The binder covers a mostly helical patch on thiamine-phosphate synthase from Bacteroidota, where leucine, isoleucine and valine side chains lie among charged and polar ones, beside a loop glutamine. The starting design, a 71-residue minibinder, meets this surface mainly with its first helix and a loop.

Target sequence: MIDTLQYITQGNSPQDHIDNLFKACNYGIKWVQLRVKNTDDATVLNTAIKAREITNEYGVKLIINDHYKIAKEVQADGVHLGKTDACPLLAREYLGNDFIIGGTANTLEDCRVLLEKKVDYIGLGPYQFTETKKNLSPVLGVKGYRDILKELKTKTPIIAIGGIALNDVAAILKTGVYGIAVSGVITSNMSSIKEFQDILKATYLSE

Starting binder sequence: MSRRERRRIQRLGLRLLRLLVEHGKSEIKRNPAKRAEFRELFEGVRGNPGWMKRQFPLHFEAFSRIYKEIQ

Structure prediction before any mutation:
């Protein structure tokens, strides 16, 4: 079962990503995505090996961005596939049923496509504009999540992403999303992991 | 296979992969300490070759070739 909080790594180098992943694990994150961009596959593989070693030590679920073959090679828990990455059906054929496959969605139609491809979760965003991801899709906001989830009526976990701050979490969860993904806020302040976890727990208990 | 045994074999396989990625085939074969470490790690996982191949499909053949060459 995937957690309600995913940390997505940031850094100016592969080593920054590893340092931040290690810190997040030490602060009690349960679910991380290693997202290393603009480098070659050999560097991604080396970084993923280090990430798997750290996450194994802490018992943390590891998702690899994009590189589903590397995810298998390092025995990650799964892969997250963006719109320009491999088709989830191809990744499933390679990985089998024991791996988590997540997909990126920005619209209701994106979600329907991903559901047809039987992903294990959908990263739906952006909630709000953020510099962490340079894709400038239309901002969803609380209303966007509410409208999409009302139409989808799916049991597949929807993970809200993009510009989510601590004070946004309660309203986002009331739309029916399963959880949230955070990058910059956690990277800038690792102690916010517990604050996010506390708000997530408190909001579920008030239902 | 037990959950403990799977984790052990996974750790050994990751260490083999790290040796290969960080040092390269030639350095592993030339350096007596790295050669011995590689041999010990590979022998630790060799008892499960089908599982090893399924879990490390990109590098299993390279591991096997290196092992043969350092005997």
């Amino acid at each position: 079962m995937i957690d309600t909080l995913q940390y997505i790594t940031q850094g100016n180098s592969p080593q920054d990503h590893i340092d931040n992943l290690f810190k997040a694990c030490n602060y009690g994150i349960k679910w991380v995505q290693l997202r290393v961009k603009n480098t070659d596959d050999a560097t991604v593989l080396n970084t993923a090996i280090k990430a798997r070693e750290i996450t194994n030590e802490y018992g943390v679920k590891l998702i690899i961005n994009d590189h589903y073959k590397i995810a298998k090679e390092v025995q990650a828990d799964g892969v997250h596939l963006g719109k320009t990455d491999a088709c989830p059906l191809l990744a499933r054929e390679y990985l089998g049923n024991d791996f988590i496959i997540g997909g990126t969605a920005n619209t209701l139609e994106d979600c329907r496509v991903l559901l047809e491809k039987k992903v294990d979760y959908i990263g739906l965003g952006p909630y709000q504009f953020t510099e962490t991801k340079k894709n400038l899709s239309p901002v969803l906001g609380v209303k966007g999540y509410r409208d999409i989830l009302k139409e989808l009526k799916t049991k597949t976990p929807i993970i809200a992403i993009g510009g989510i701050a601590l004070n946004d979490v309660a309203a986002i969860l009331k739309t029916g999303v399963y959880g949230i993904a955070v990058s910059g806020v956690i990277t800038s302040n690792m102690s916010s992991i517990k604050e996010f976890q506390d708000i997530l727990k408190a909001t579920y208990l008030s239902e | 296979m037990s959950r403990r045994e799977r984790r052990r074999i996974q750790r050994l396989g990751l260490r083999l992969l790290r040796l290969l990625v960080e040092h390269g085939k030639s350095e592993i074969k030339r350096n007596p300490a790295k050669r011995a470490e590689f041999r010990e790690l590979f022998e630790g996982v060799r008892g499960n070759p089908g599982w090893m191949k399924r879990q490390f499909p990109l590098h299993f053949e390279a591991f096997s070739r290196i092992y043969k060459e350092i005997q």

Every verdict on binding comes from a calculation on a predicted structure, so neither structures nor outcomes are measured. Each mutant is made from and compared with the baseline, meaning the best design so far.

## Positions 14 and 59

What follows from L14K/H59L, one substitution in helix 1 and one in the loop? The pair is predicted to weaken binding. In the baseline, binder Leu14 rests against target Arg52 and Val74, while binder His59 hydrogen-bonds to target Glu73. Lysine would bring a positive charge near the arginine, and a leucine side chain cannot hydrogen-bond. Either could matter, but the mutant cannot be placed reliably on the target.

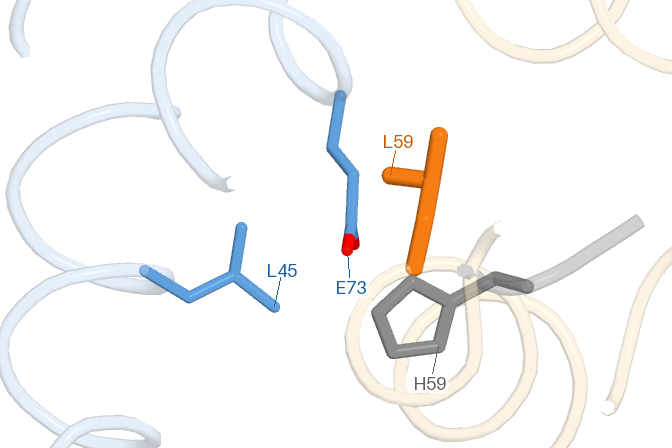
H59L is shown with target Leu45 and Glu73, the old side chain in gray, the new in orange and the target's residues in blue. These views use one predicted model apiece and draw its polar contacts as dashes; only those that persist from model to model count as bonds in the text.

## Two acids on helix 1

How does L14D/L17E/Q55M fare? It is expected to be a weaker binder, and its position is uncertain. Binder Leu14 and Leu17 normally cover target Val74 and Ile49, respectively, and carboxylates probably pay too much to shed water there. Binder Gln55, in helix 4, only grazes the target in the baseline.

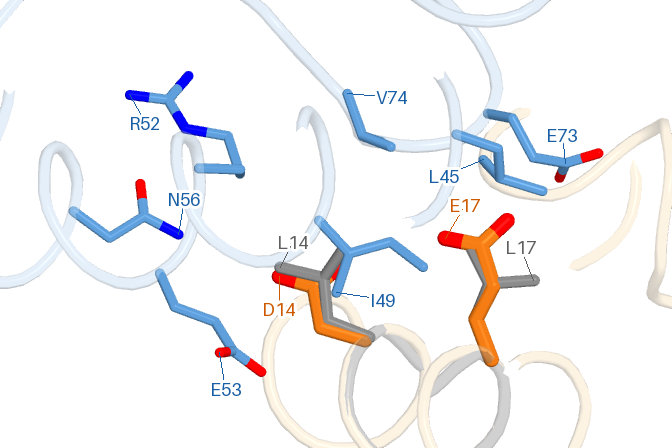
L14D/L17E is laid onto the baseline's pose, near target Ile49, Arg52, Glu53, Glu73 and Val74.

## An aromatic ring at 17

What about G13A/L17F/Q55E? Weaker binding is predicted, with no dependable model of the complex. Phenylalanine is nonpolar like binder Leu17, but its ring may fit poorly against target Ile49, and the new Glu55 could repel target Glu73. Binder Gly13 has no lasting contact to lose.

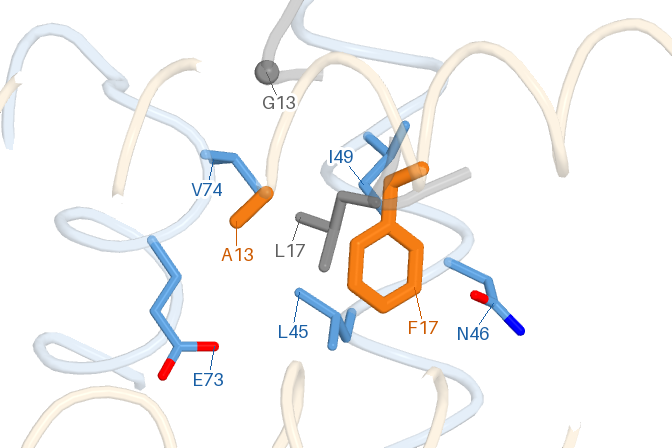
G13A/L17F appears with target Leu45, Asn46, Ile49, Glu73 and Val74.

## An isomer and a charge reversal

Which way does L14I/E22R move the design? It is predicted to weaken binding, and its new contacts are unresolved. Isoleucine branches closer to the backbone than leucine, which may spoil the fit to target Arg52 and Val74. Binder Glu22 only brushes target Asn46 and Lys50, though an arginine near that lysine could also cost something.

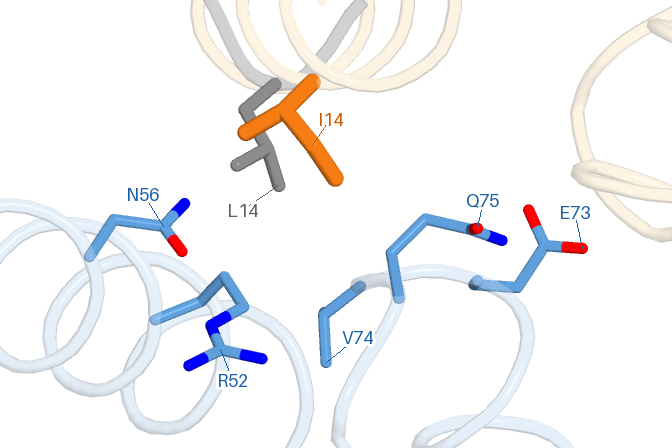
L14I is shown among target Arg52, Asn56, Glu73, Val74 and Gln75.

## An isomer at 9

What does I9L do alone? It is predicted to strengthen binding greatly, and becomes the baseline. Neither side chain at this helix 1 position keeps contact with the target, but elsewhere binder Gln55 gains a backbone hydrogen bond to target Gln75. Leucine favors helices more than isoleucine does and may help the binder settle, although the contacts offer no direct explanation.

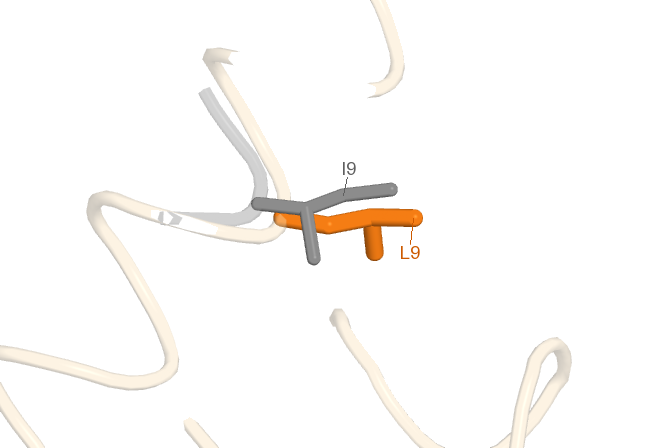
I9L is shown with no target residue near enough to draw.

## Positions 10, 17 and 55

How does Q10N/L17K/Q55M compare? This mutant is expected to be a much weaker binder, with no trustworthy placement. In the new baseline, binder Gln10 and Gln55 both hydrogen-bond to target Gln75, and binder Leu17 lies against target Ile49 and Glu73. The substitutions may disturb those bonds while pushing a charge against nonpolar surface.

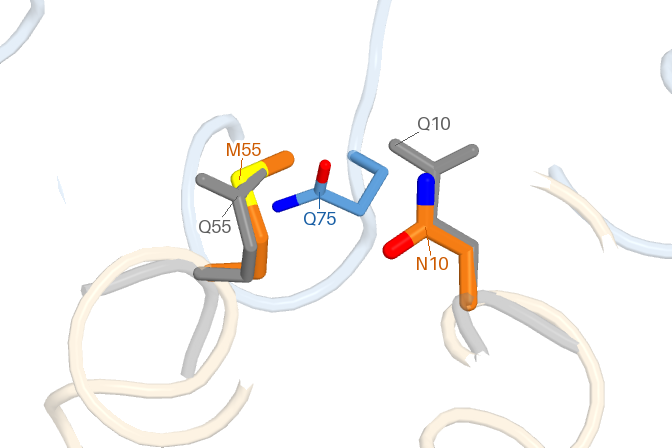
Q10N/Q55M is overlaid on the baseline's pose beside target Gln75.

## Tyrosine and aspartate

What is the effect of L17Y/Q55D? Predicted binding falls sharply, and the bound arrangement is unclear. Tyrosine may be too bulky for leucine's place against target Ile49 and Glu73. Aspartate, shorter than glutamine and charged, may fail to keep the contacts with target Gln75.

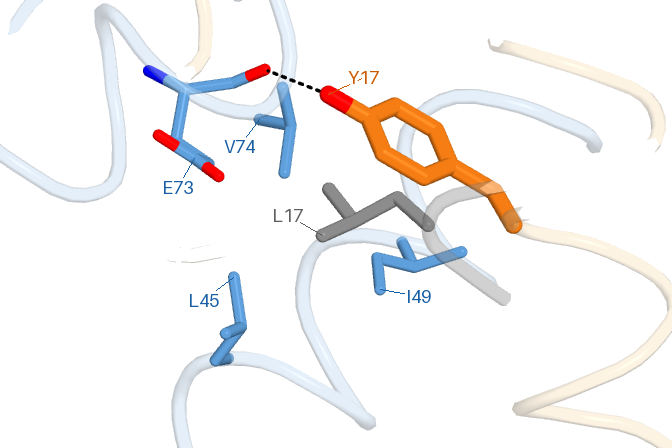
L17Y is drawn with target Leu45, Ile49, Glu73 and Val74.

## Three scattered substitutions

Where does R11W/N31D/G50A land? It is expected to be a stronger binder, and all three substitutions join the baseline. Binder Trp11 lightly touches target Asn56, where Arg11 had no steady partner. Positions 31, in a loop, and 50, in helix 4, stay off the interface, and binder Gln55 loses one hydrogen bond to target Gln75. Alanine may steady its helix, but no single substitution can take the credit.

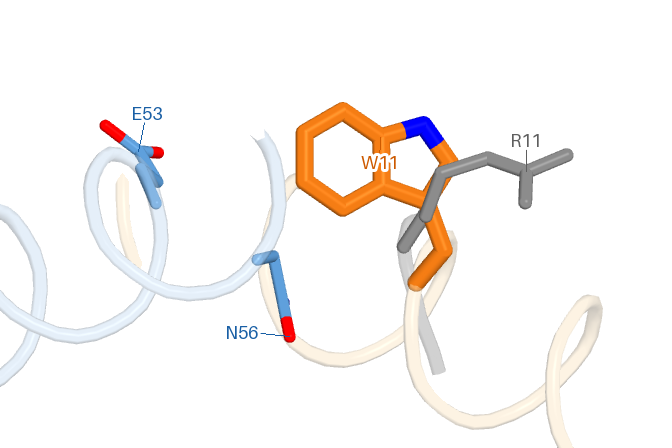
R11W is shown near target Glu53 and Asn56.

## Smaller side chains at 18 and 56

What happens with R18N/F56T? It is predicted to weaken binding greatly. Binder Asn18 still meets target Ile49 but loses arginine's salt bridge and packing with target Glu53. In the loop, Phe56 lay against target Glu73 and Gln75, whereas Thr56 hardly reaches Glu73. Binder Gln55 and His59 also lose backbone hydrogen bonds, and a new salt bridge from binder Arg15 to target Glu53 apparently cannot compensate.

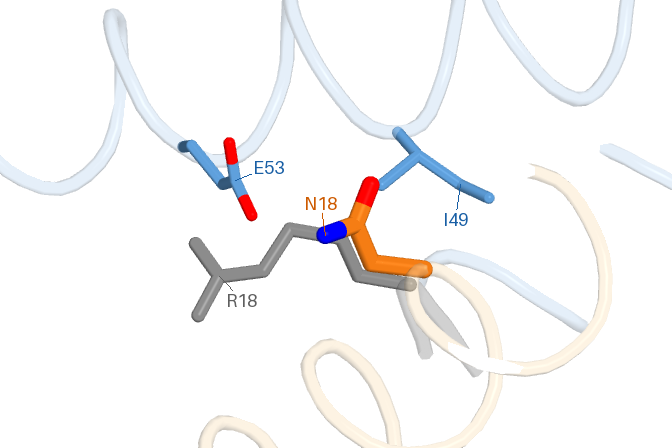
R18N appears beside target Ile49 and Glu53.

## Positions 10, 17 and 57

How about Q10K/L17N/P57N? A far weaker binder is expected, and no reliable complex emerges. Asparagine probably covers target Ile49 less well than leucine. Binder Pro57, which leans on target Lys72 and Tyr94, may also stiffen the loop. Any effect of replacing Gln10, a partner of target Gln75, cannot be separated here.

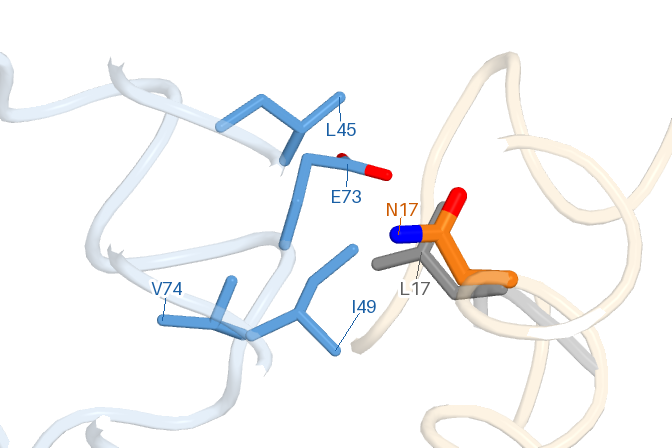
L17N is laid onto the baseline's pose with target Leu45, Ile49, Glu73 and Val74.

## The loop histidine

What does H59L do by itself? It is predicted to weaken binding severely, leaving the binder's position in doubt. Binder His59 presses against target Glu73 and hydrogen-bonds to it through both backbone and side chain. Leucine offers similar bulk without the polar ring, which suggests that side-chain hydrogen bonding helps anchor this loop.

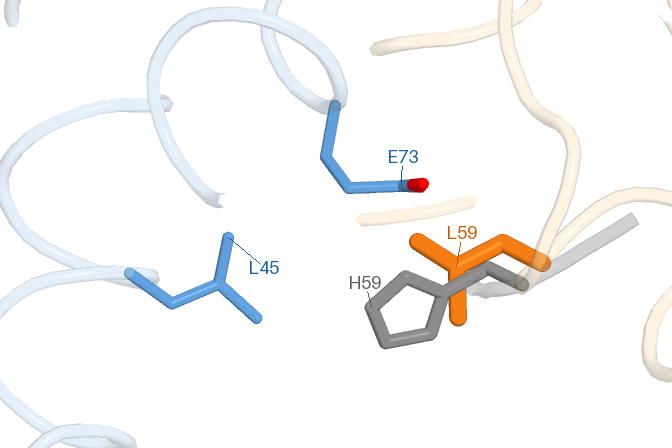
H59L is drawn with target Leu45 and Glu73.

## An isomer at 17

How does the design respond to L17I? The mutant is expected to be a much weaker binder. Yet Ile17 touches target Ile49 and Glu73 just as leucine does, and binder Leu58 even gains contact with target Lys69. The contacts do not explain the loss; isoleucine's different branching or lower helix preference might.

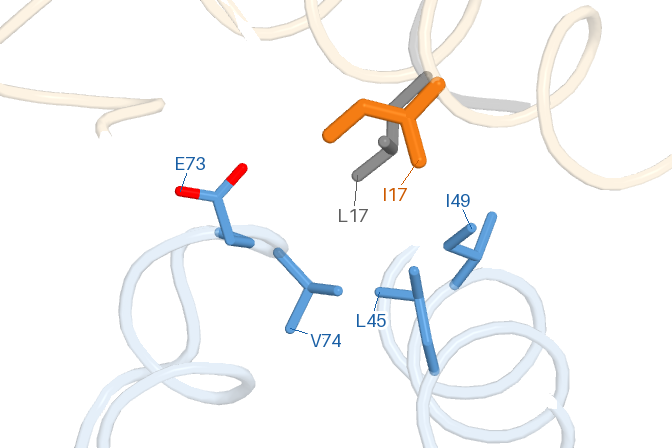
L17I is shown against target Leu45, Ile49, Glu73 and Val74.

## Positions 10, 22 and 54

What comes of Q10F/E22M/R54K? A large loss of binding is predicted, without a credible pose. Phenylalanine cannot reproduce the hydrogen bond from binder Gln10 to target Gln75 and may crowd that spot. Binder Glu22 has no steady contact and Arg54 only skims target Lys72, but their substitutions could still contribute.

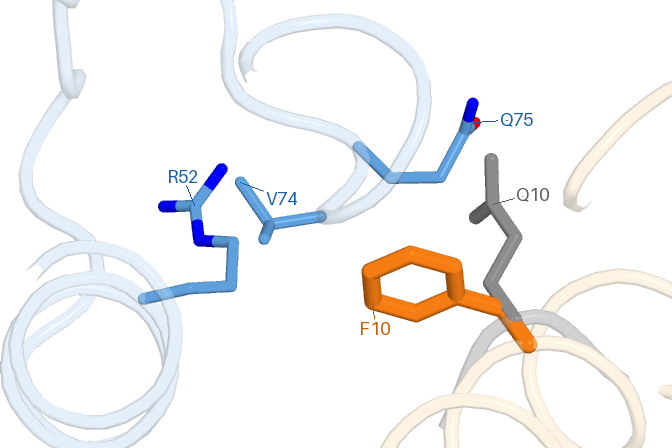
Q10F appears with target Arg52, Val74 and Gln75.

## Three new charges

How does Q10R/L17R/S26E turn out? It is predicted to weaken binding substantially, and its contacts cannot be assigned. Arg17 could in principle pair with target Glu73, but probably suits target Ile49 poorly. Arg10 replaces a hydrogen-bond partner of target Gln75, while binder Ser26, in helix 2, has no regular contact.

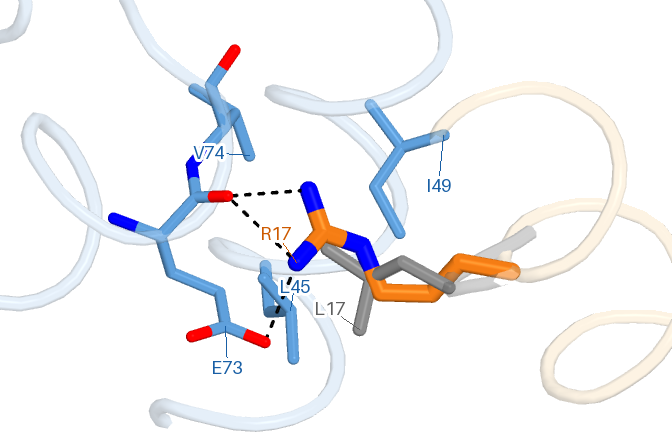
L17R is drawn among target Leu45, Ile49, Glu73 and Val74.

## Methionine at 55

And Q55M on its own? Binding is predicted to weaken. Binder Met55 keeps the backbone hydrogen bond to target Gln75 and adds packing against it, so no lost contact accounts for the result. A polar side chain may simply suit this polar neighbor better.

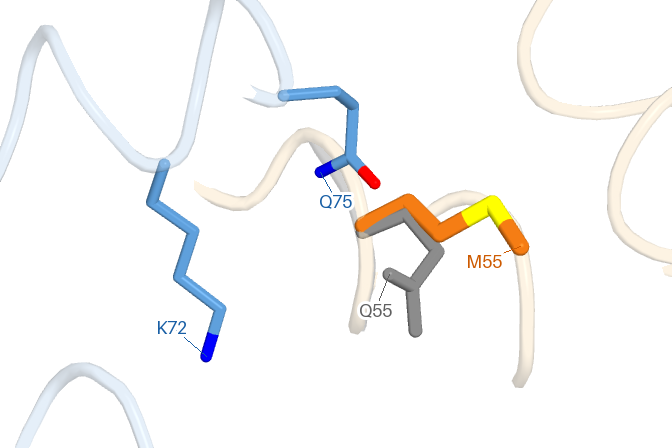
Q55M is shown beside target Lys72 and Gln75.

## Branched side chains at 17 and 59

What does L17I/H59V give? It is expected to bind far more weakly, with no settled placement. L17I is already costly alone, and valine lacks the ring with which binder His59 hydrogen-bonds to target Glu73. Valine's own share of the loss is unknown.

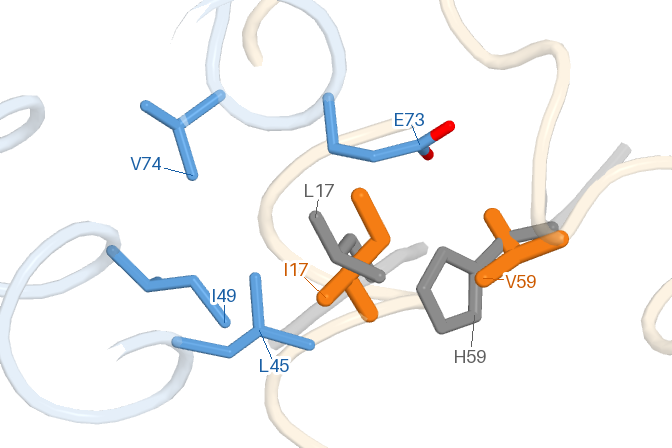
L17I/H59V appears with target Leu45, Ile49, Glu73 and Val74.

## Positions 10 and 49

Which way does Q10K/P49E go? It is predicted to strengthen binding, and both substitutions enter the baseline. Binder Lys10 still lies against target Gln75, though without glutamine's hydrogen bond. Position 49 has no steady target contact before or after. Replacing proline might benefit helix 4, but the contacts do not explain the gain, and neither substitution is tested alone.

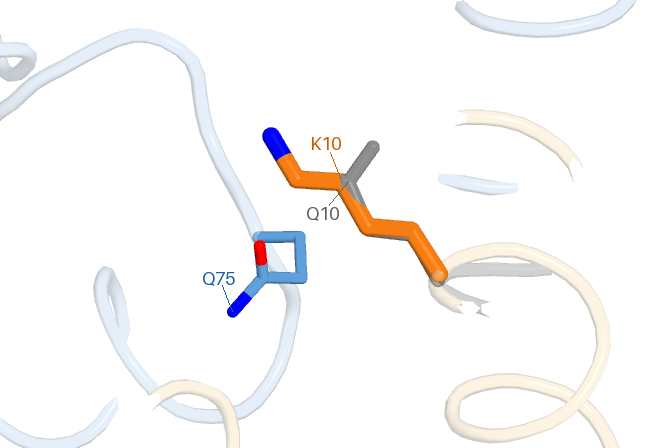
Q10K is shown next to target Gln75.

## Alanine at 14

What is the result of L14A? A much weaker binder is expected. Binder Leu14 spans target Arg52, Glu53 and Val74, whereas alanine keeps hold of none of them. Binder Pro57 and Leu58 pick up contacts with target Tyr94 and Lys69, respectively, but these apparently cannot replace the lost packing.

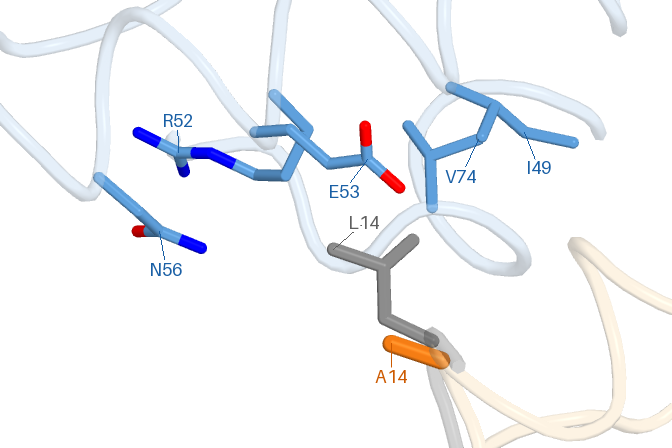
L14A is drawn with target Ile49, Arg52, Glu53, Asn56 and Val74.

## What the target wants

The best design carries I9L/Q10K/R11W/N31D/P49E/G50A. It is expected to be a far stronger binder than the start, and its interface is modelled with confidence.

Final binder sequence: MSRRERRRLKWLGLRLLRLLVEHGKSEIKRDPAKRAEFRELFEGVRGNEAWMKRQFPLHFEAFSRIYKEIQ

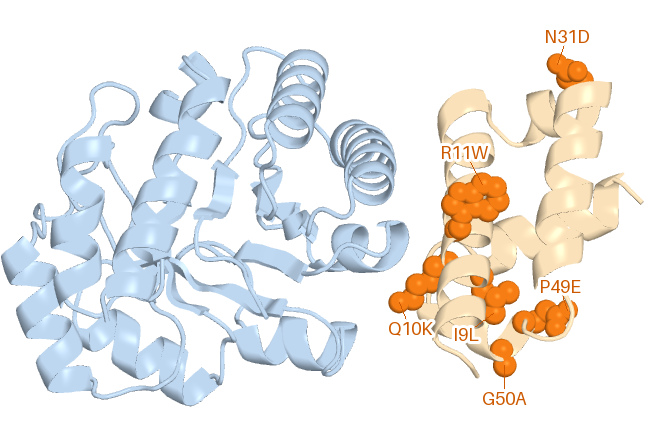
The final complex is shown with the target in pale blue, the binder in pale orange and the side chains that differ from the start as orange spheres.

The predictions favor a nonpolar stripe on binder helix 1: Leu14 against target Arg52, Glu53 and Val74, Leu17 against target Ile49 and Glu73, and Val21, never varied, against target Leu45, Asn46 and Ile49. Size and shape both seem to matter, since alanine at 14 and isoleucine at 17 are each costly alone. Alongside, binder Arg18 forms a salt bridge with target Glu53.

A second group of contacts centers on target Glu73 and Gln75. Binder His59 and the backbone of Leu58 hydrogen-bond to Glu73, Phe56 covers both target residues, and Pro57 rests on target Lys72. Beside target Gln75, the predictions prefer glutamine to methionine at binder position 55 and accept lysine at 10. Away from the interface, they strongly prefer leucine to isoleucine at 9.

The models argue against replacing either interface leucine, putting an aliphatic side chain at 59, or shrinking Arg18 and Phe56 together. Charged residues at 14 and charged, polar or aromatic ones at 17 all look unfavorable, though they appear only alongside other substitutions. Every predicted gain leaves these central residues intact and comes from substitutions at the edge of the interface or beyond it.